# Designing a minibinder against a Clostridium ATP-cone protein

The target is an ATP-cone domain-containing protein from Clostridium, and the sequence used here may be just one domain of it.

Target sequence: MKVIKRDGRIEEFVIDKVRTSLARTSDEAKNPLTDGDLKVIEERIMRDLMALKKDKIESRQIRDVILEKLNYCGFSGIARKYESRK

The starting design, a helical minibinder of 92 residues: SDPAAERLLRRSIREGQKYLREEGRLKRMLRSGKLGRGQRRAVEAELARVRKAGRKYAFADLYIENYIEAQEAGDPEAARESFARAMAYLAQ

Folding the sequences together gives this model.
């Protein structure tokens, strides 16, 4: 799966950055997530991205899928931080 | 192809949606400007409780989806692990 960046560059999509950001924010909160929980969120995000049936996905679309999943799981604070970093 | 798992998922989604709606209501109250200091603290405490409750259903949903997919893929170890994690969340 490839990402079309805002400047038009095409790069490999790296889900690990999302997991890393989730782990950091979870640790800063009083209820840290397990490694298994972080993995399941990543897996479901990837399934949602694959369901778009595109070989190349705009970075904005990827961000929207990630934000939707984070909000679904009650991580709206993490979602806001993730959105602002882009 | 597992009707019982699909029914469990639908129920868990429905329960979780109640908490997402309540979270939205509480956030609107906090933004309203109509709360005194004690009322604001009480709403913030309830919001934390509601978020925690909603998260258990959200994670249970993720693990039930993994369970269904592991069954379809014929991966009994992954299915067993996913089901156990889903049940642990639902039992909270």
């Amino acid at each position: 799966m490839k990402v079309i960046k805002r400047d038009g560059r095409i790069e490999e999509f790296v889900i690990d950055k999302v997991r890393t950001s989730l782990a950091r924010t979870s640790d800063e909160a009083k209820n840290p997530l397990t490694d298994g929980d972080l993995k399941v969120i990543e897996e479901r995000i990837m399934r949602d991205l694959m369901a778009l049936k595109k070989d190349k996905i705009e970075s904005r679309q990827i961000r929207d899928v990630i934000l939707e999943k984070l909000n679904y799981c009650g991580f709206s604070g993490i979602a806001r931080k993730y959105e602002s970093r882009k | 192809s597992d009707p019982a798992a699909e029914r469990l998922l639908r129920r868990s989604i429905r329960e979780g949606q109640k908490y997402l709606r309540e979270e939205g209501r509480l956030k609107r109250m906090l933004r309203s400007g109509k709360l005194g200091r004690g009322q604001r603290r009480a709403v913030e405490a309830e919001l934390a409780r509601v978020r925690k409750a909603g998260r258990k259903y959200a994670f249970a949903d993720l693990y039930i989806e993994n369970y269904i997919e592991a069954q379809e893929a014929g991966d009994p170890e992954a299915a067993r692990e996913s089901f156990a994690r889903a049940m642990a969340y639902l039992a909270q």

The site combines helical target residues with loops around P32 and G74. It offers nonpolar surface at L33, V40, I41, Y72, C73 and F75, and charges at D37, E43, R44 and R47. The binder meets it mainly with its second helix.

All structures and binding effects here are inferred by computation, and none has been measured. Each candidate is made from the best design so far and compared with it. Substitutions always refer to the binder.

## Y63->W/E69->R

For Y63->W/E69->R, the model expects binding to fall sharply. The binder's Y63 rests on target V40 and hydrogen bonds to D37 and the backbone of G36 and D37, while its E69 forms salt bridges with target R44 and R47. The candidate has no reliable placement. Tryptophan is bulkier and lacks the hydroxyl, and arginine would face like charges, so either could be responsible.

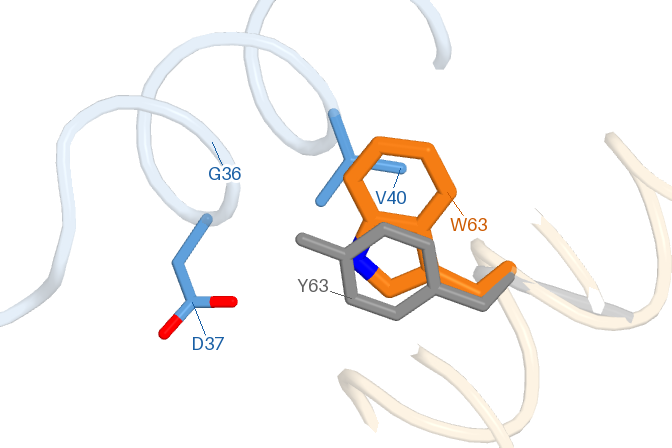
Y63->W, laid onto the earlier pose near target G36, D37 and V40, with the old side chain gray, the new one orange and target residues blue. The close-ups each come from a single predicted structure, whose polar contacts are dashed; the discussion ignores those that don't recur across predictions.

## L62->V

The predicted verdict on L62->V is greatly reduced binding. The binder's L62 lies against target V40, I41 and R44, and with valine the model cannot settle on a bound arrangement. Valine is still nonpolar, but it is shorter and less suited to a helix, so hydrophobicity alone seems insufficient here.

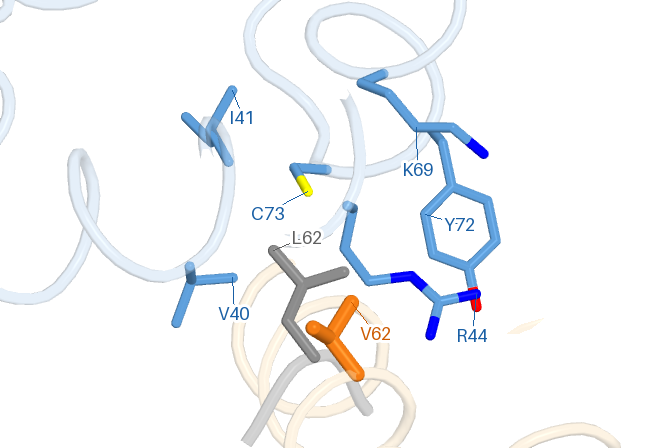
L62->V with target V40, I41, R44, K69, Y72 and C73.

## R55->L/R85->K

Think of R55->L/R85->K as a large predicted downgrade to binding. The binder's R55 hydrogen bonds to the backbone of target G74 and leans on F75, whereas R85, in its third helix, only grazes target G36. No dependable pose emerges. Leucine cannot make the side-chain hydrogen bond, making position 55 the likelier cause, though the pair does not isolate it.

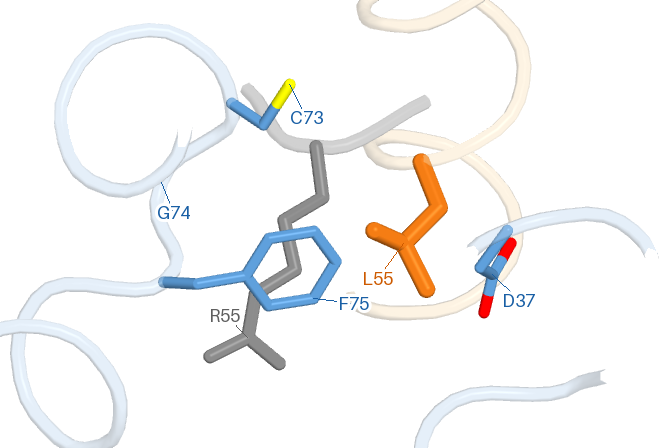
R55->L with target D37, C73, G74 and F75.

## Y63->K/E69->L

The Y63->K/E69->L mutation is predicted to compromise affinity severely, and its placement is uncertain. Lysine removes the binder's ring from target V40, and leucine removes the charge that pairs with target R44 and R47. A lysine might in principle pair with target D37, but nothing shows that it does.

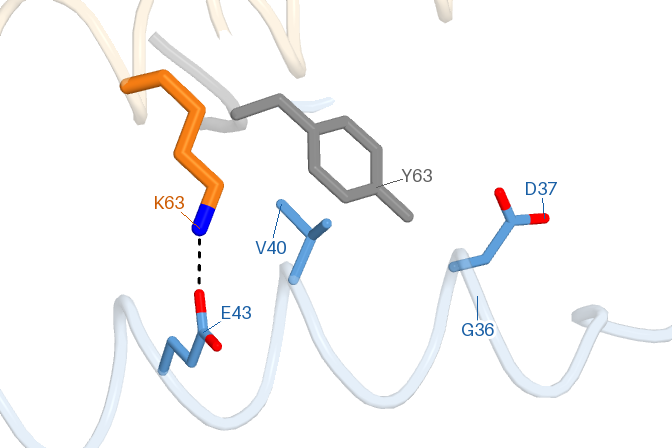
Y63->K with target G36, D37, V40 and E43.

## N66->D

One would expect the N66->D variant to bind about as tightly as the best design so far. The binder's N66 hydrogen bonds to target E43 and R44; aspartate instead forms salt bridges with R44 and R47. The pose shifts, bringing binder R51 and R55 onto the target's K30–P32 loop but taking binder L62 off V40 and I41. Gains and losses apparently cancel, and the starting design stays.

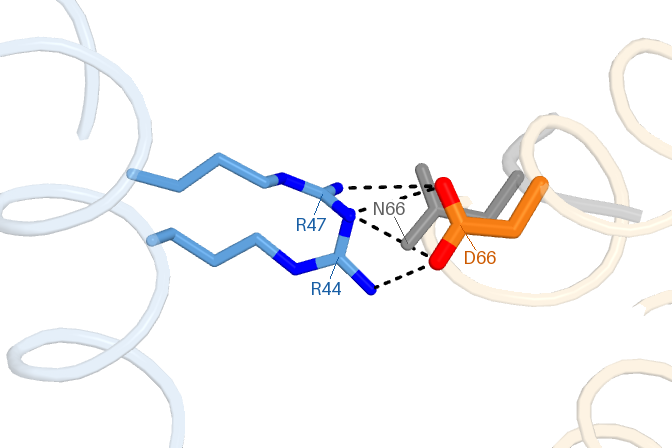
N66->D with target R44 and R47, the old binder laid onto the new pose.

## R55->S/A58->V

For R55->S/A58->V, the model expects binding to drop steeply, and it finds no convincing pose. Serine is probably too short to replace the binder's R55 at target G74 and F75. Valine adds branching where the binder's small A58 sits against target Y72 and C73. Lost reach and crowding are both plausible.

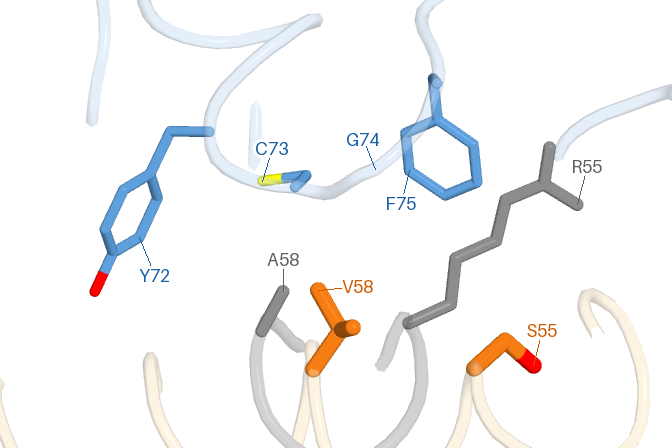
A58->V and R55->S with target Y72, C73, G74 and F75.

## D61->M/Y63->L

The computed verdict on D61->M/Y63->L is much improved binding. The binder's M61 keeps the contact with target Y72 but gives up the aspartate's hydrogen bond. Likewise, L63 still covers target V40 without the tyrosine's hydrogen bonds. Binder R51 gains contacts with target K30 and N31, although binder E65 loses its salt bridge to R44.

Hydrogen bonds must repay the cost of stripping water from polar groups, so nonpolar side chains may suit these spots better. Neither substitution can take the credit alone, and both are carried forward.

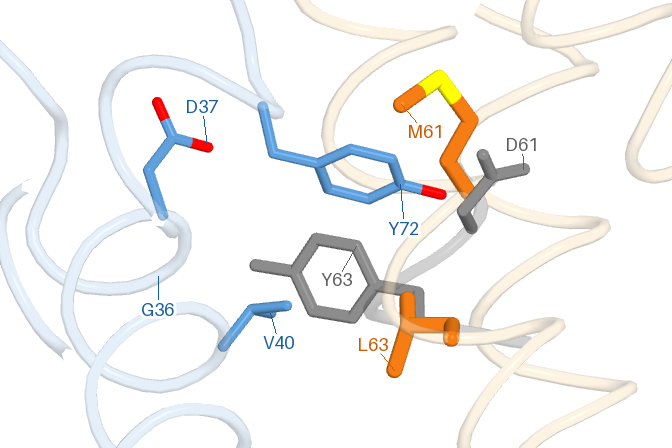
Y63->L and D61->M with target G36, D37, V40 and Y72.

## L20->T

Think of L20->T as an upgrade to predicted binding. L20, in the binder's first helix, presses against target G74, while threonine only brushes it. Elsewhere, binder A58 gains contact with target F75, and E65 regains its salt bridge with R44. The smaller residue may let the second helix seat better. T20 is kept.

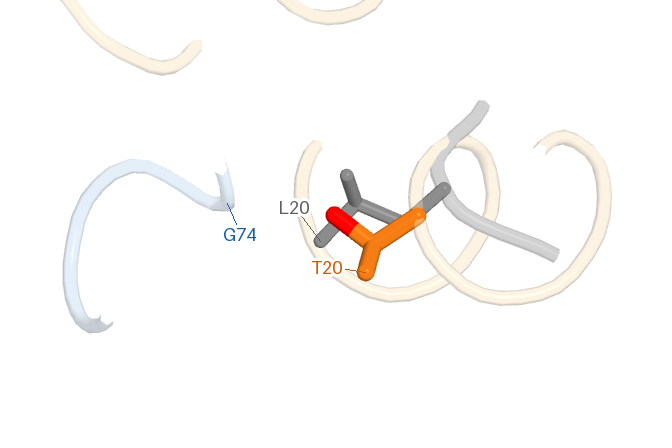
L20->T with target G74.

## E65->M/E69->K

The E65->M/E69->K mutation greatly compromises computed affinity, leaving no trustworthy pose. Both binder glutamates pair with target R44; E65 also hydrogen bonds to Y72, and E69 reaches R47. The substitutions remove both negative charges and put a positive one by the arginines, a likely electrostatic mismatch.

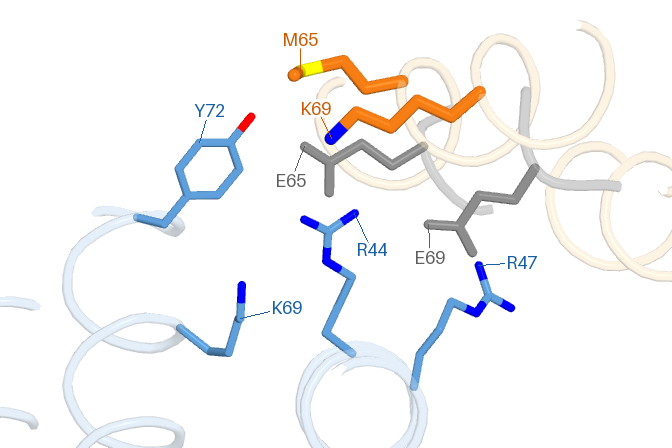
E65->M and E69->K with target R44, R47, K69 and Y72.

## E23->R/L62->A

One would expect the E23->R/L62->A variant to bind far more weakly than the best design so far. Binder position 23 only skims target G74, before and after. Binder L62, however, spans target V40, I41, R44, Y72 and C73, and alanine retains only R44. Some binder contacts with the K30–P32 loop also vanish. A gap at position 62 is the likelier explanation, consistent with the valine result.

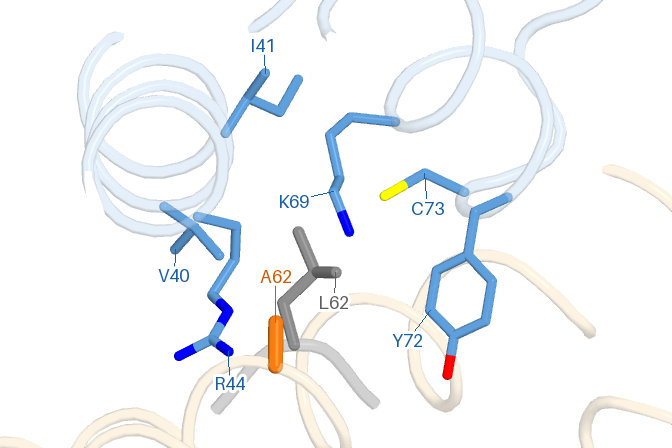
L62->A with target V40, I41, R44, K69, Y72 and C73.

## I13->V/N66->K

For I13->V/N66->K, the model expects binding to rise substantially. The binder's I13 has only marginal contact with target Y72, and valine has none that persists. At binder position 66, asparagine hydrogen bonds to target R44 and touches R47; lysine forms a salt bridge with E43 and lies along R44. Binder R55 settles against target N31, P32 and F75, while salt bridges from R55 to D37 and from E65 to R44 are lost.

Lysine's reach to E43 is an attractive explanation, but valine could contribute indirectly. Both substitutions are carried forward.

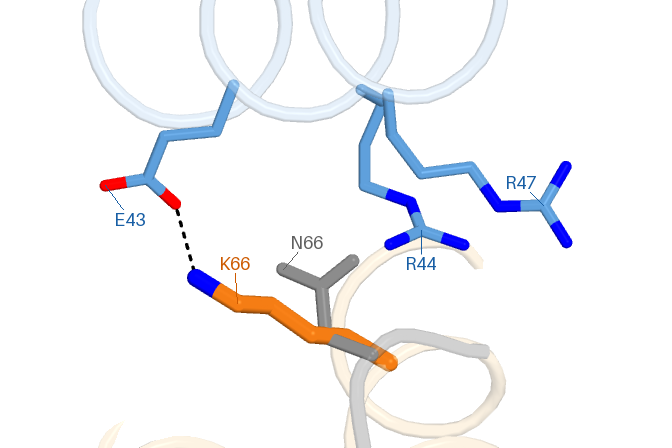
N66->K with target E43, R44 and R47.

## K66->R/R85->K

The predicted verdict on K66->R/R85->K is essentially unchanged binding. The binder's R66 preserves the salt bridge with target E43 and the contact with R44. Binder R85 also pairs with E43 at this stage, but K85 makes no lasting contact. Either long, basic residue seems workable at position 66, and the best design so far stands.

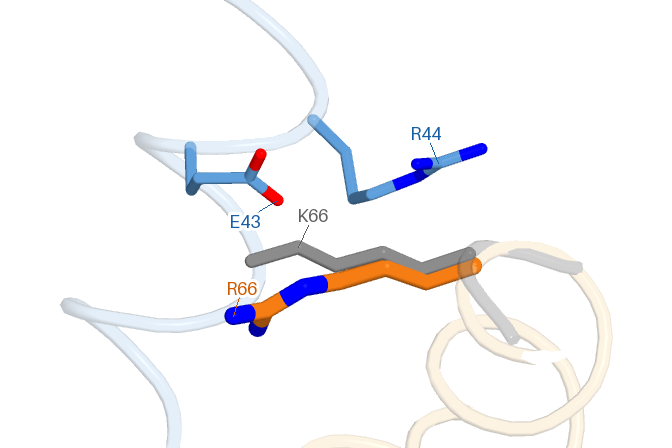
K66->R with target E43 and R44.

## F59->R

Think of F59->R as a major downgrade to modelled binding. The binder's F59 nestles among target L33, D37, V40, I41 and F75, and the arginine variant cannot be placed with confidence. Despite the nearby D37, these surroundings are mostly nonpolar and probably make a poor home for a charge.

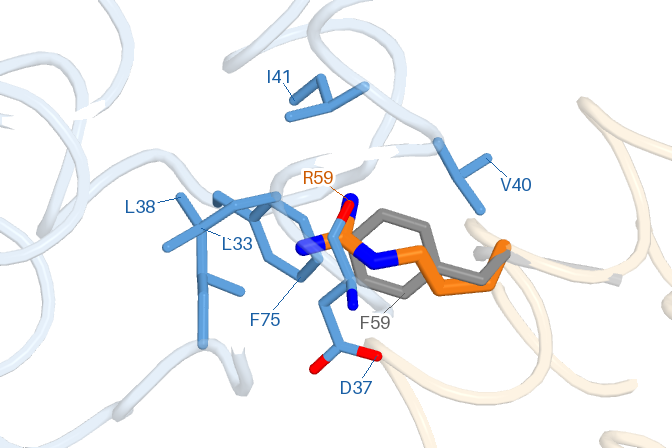
F59->R, laid onto the earlier pose, with target L33, D37, L38, V40, I41 and F75.

## L62->D

The L62->D mutation is expected to compromise affinity heavily, and no clear pose results. Aspartate would put a short, charged side chain where the binder's leucine covers target V40, I41, Y72 and C73. Any attraction to target R44 seems unable to make up for that packing.

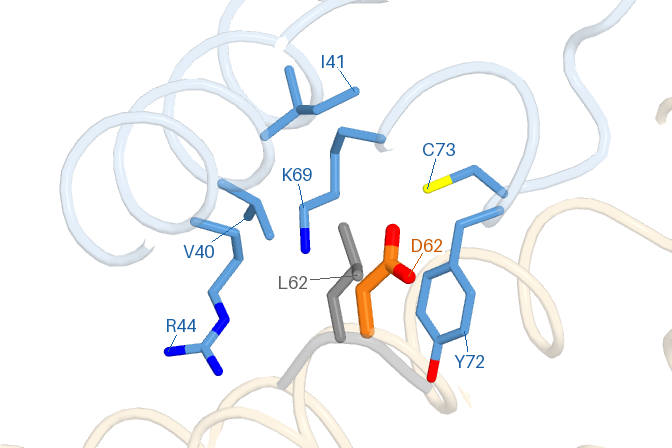
L62->D, laid onto the earlier pose, with target V40, I41, R44, K69, Y72 and C73.

## R55->E/E65->W

One would expect the R55->E/E65->W variant to bind much more weakly than the best design so far. The binder's R55 now hydrogen bonds to target N31 and the P32 backbone and rests on F75, while its E65 hydrogen bonds to target Y72. The candidate's pose is unresolved. Glutamate cannot donate hydrogen bonds as arginine does, and tryptophan may crowd Y72.

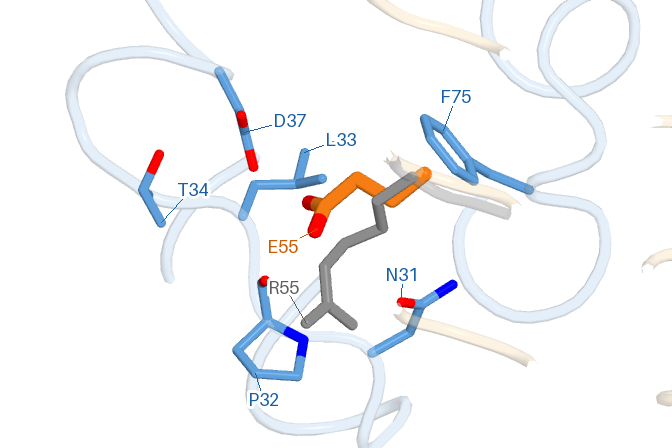
R55->E, laid onto the earlier pose, with target N31, P32, L33, T34, D37 and F75.

## R55->Q/L62->F

For R55->Q/L62->F, the model expects binding to fall a long way, with no credible placement. Glutamine can donate hydrogen bonds but has less reach toward the target's N31 and P32. Phenylalanine may be too large for the space between target V40, I41 and Y72. The two effects cannot be separated.

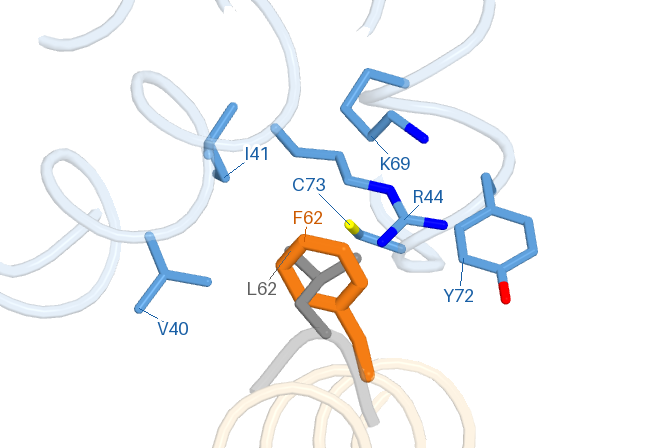
L62->F with target V40, I41, R44, K69, Y72 and C73.

## A58->K/E69->L

The computed verdict on A58->K/E69->L is reduced binding. The binder's K58 keeps alanine's contacts with target C73 and F75 and adds a hydrogen bond to the G74 backbone. Its L69 forfeits the salt bridges with target R44 and R47, and binder F59 and L62 both lose touch with target I41. The new hydrogen bond apparently does not cover these losses, and the candidate is set aside.

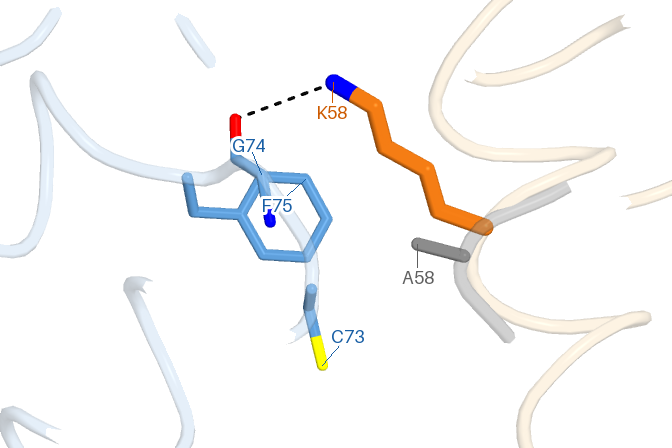
A58->K with target C73, G74 and F75.

## F59->M

Think of F59->M as a downgrade to predicted binding, though a milder one than arginine. The binder's methionine still meets target D37, V40, I41 and F75, but misses L33. A flexible nonpolar chain seems to fill this space less completely than an aromatic ring, so F59 stays.

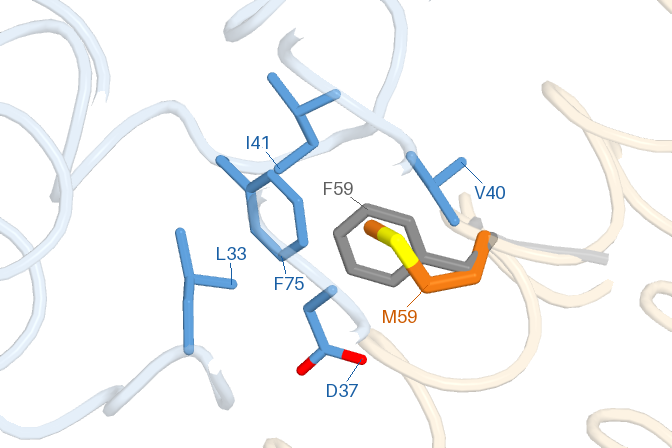
F59->M with target L33, D37, V40, I41 and F75.

## The final design

The overall best carries I13->V, L20->T, D61->M, Y63->L and N66->K. It is predicted to bind far better than the start, with a confidently modelled interface.

Final sequence: SDPAAERLLRRSVREGQKYTREEGRLKRMLRSGKLGRGQRRAVEAELARVRKAGRKYAFAMLLIEKYIEAQEAGDPEAARESFARAMAYLAQ

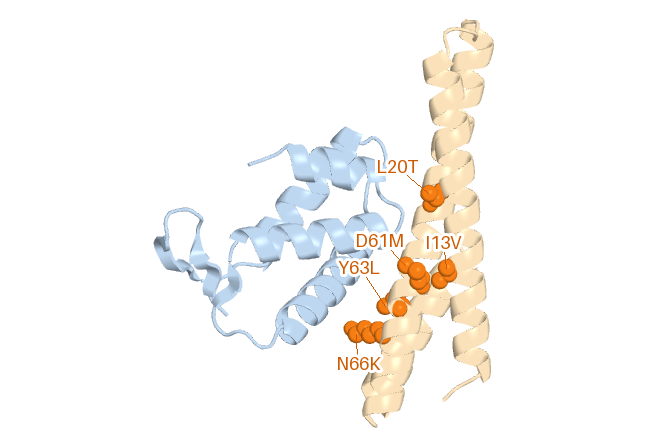
The final complex, with the target pale blue, the binder pale orange and side chains that differ from the start as orange spheres.

## What this target wants from a binder

The predictions favor a closely fitted nonpolar center on the binder's second helix: phenylalanine at 59, against target L33, V40, I41 and F75, and leucine at 62, between V40, I41 and Y72. Around these, they favor alanine at 58 and, as a pair, methionine at 61 and leucine at 63. In the first helix, threonine at 20 is preferred to leucine beside target G74.

At the edges, the predictions favor complementary polar groups. Binder R51 and R55 hold the target's K30–P32 loop, E65 and Y89 hydrogen bond to target Y72 and D37 respectively, and E69 pairs with R44 and R47. A long, basic residue at 66 meets target E43, though lysine's gain comes together with V13.

The clearest things to avoid are charge at 59 or 62 and a smaller side chain at 62. Every candidate replacing R55 or E69 also fares worse, but each carries another substitution, so the case for keeping those residues is less direct.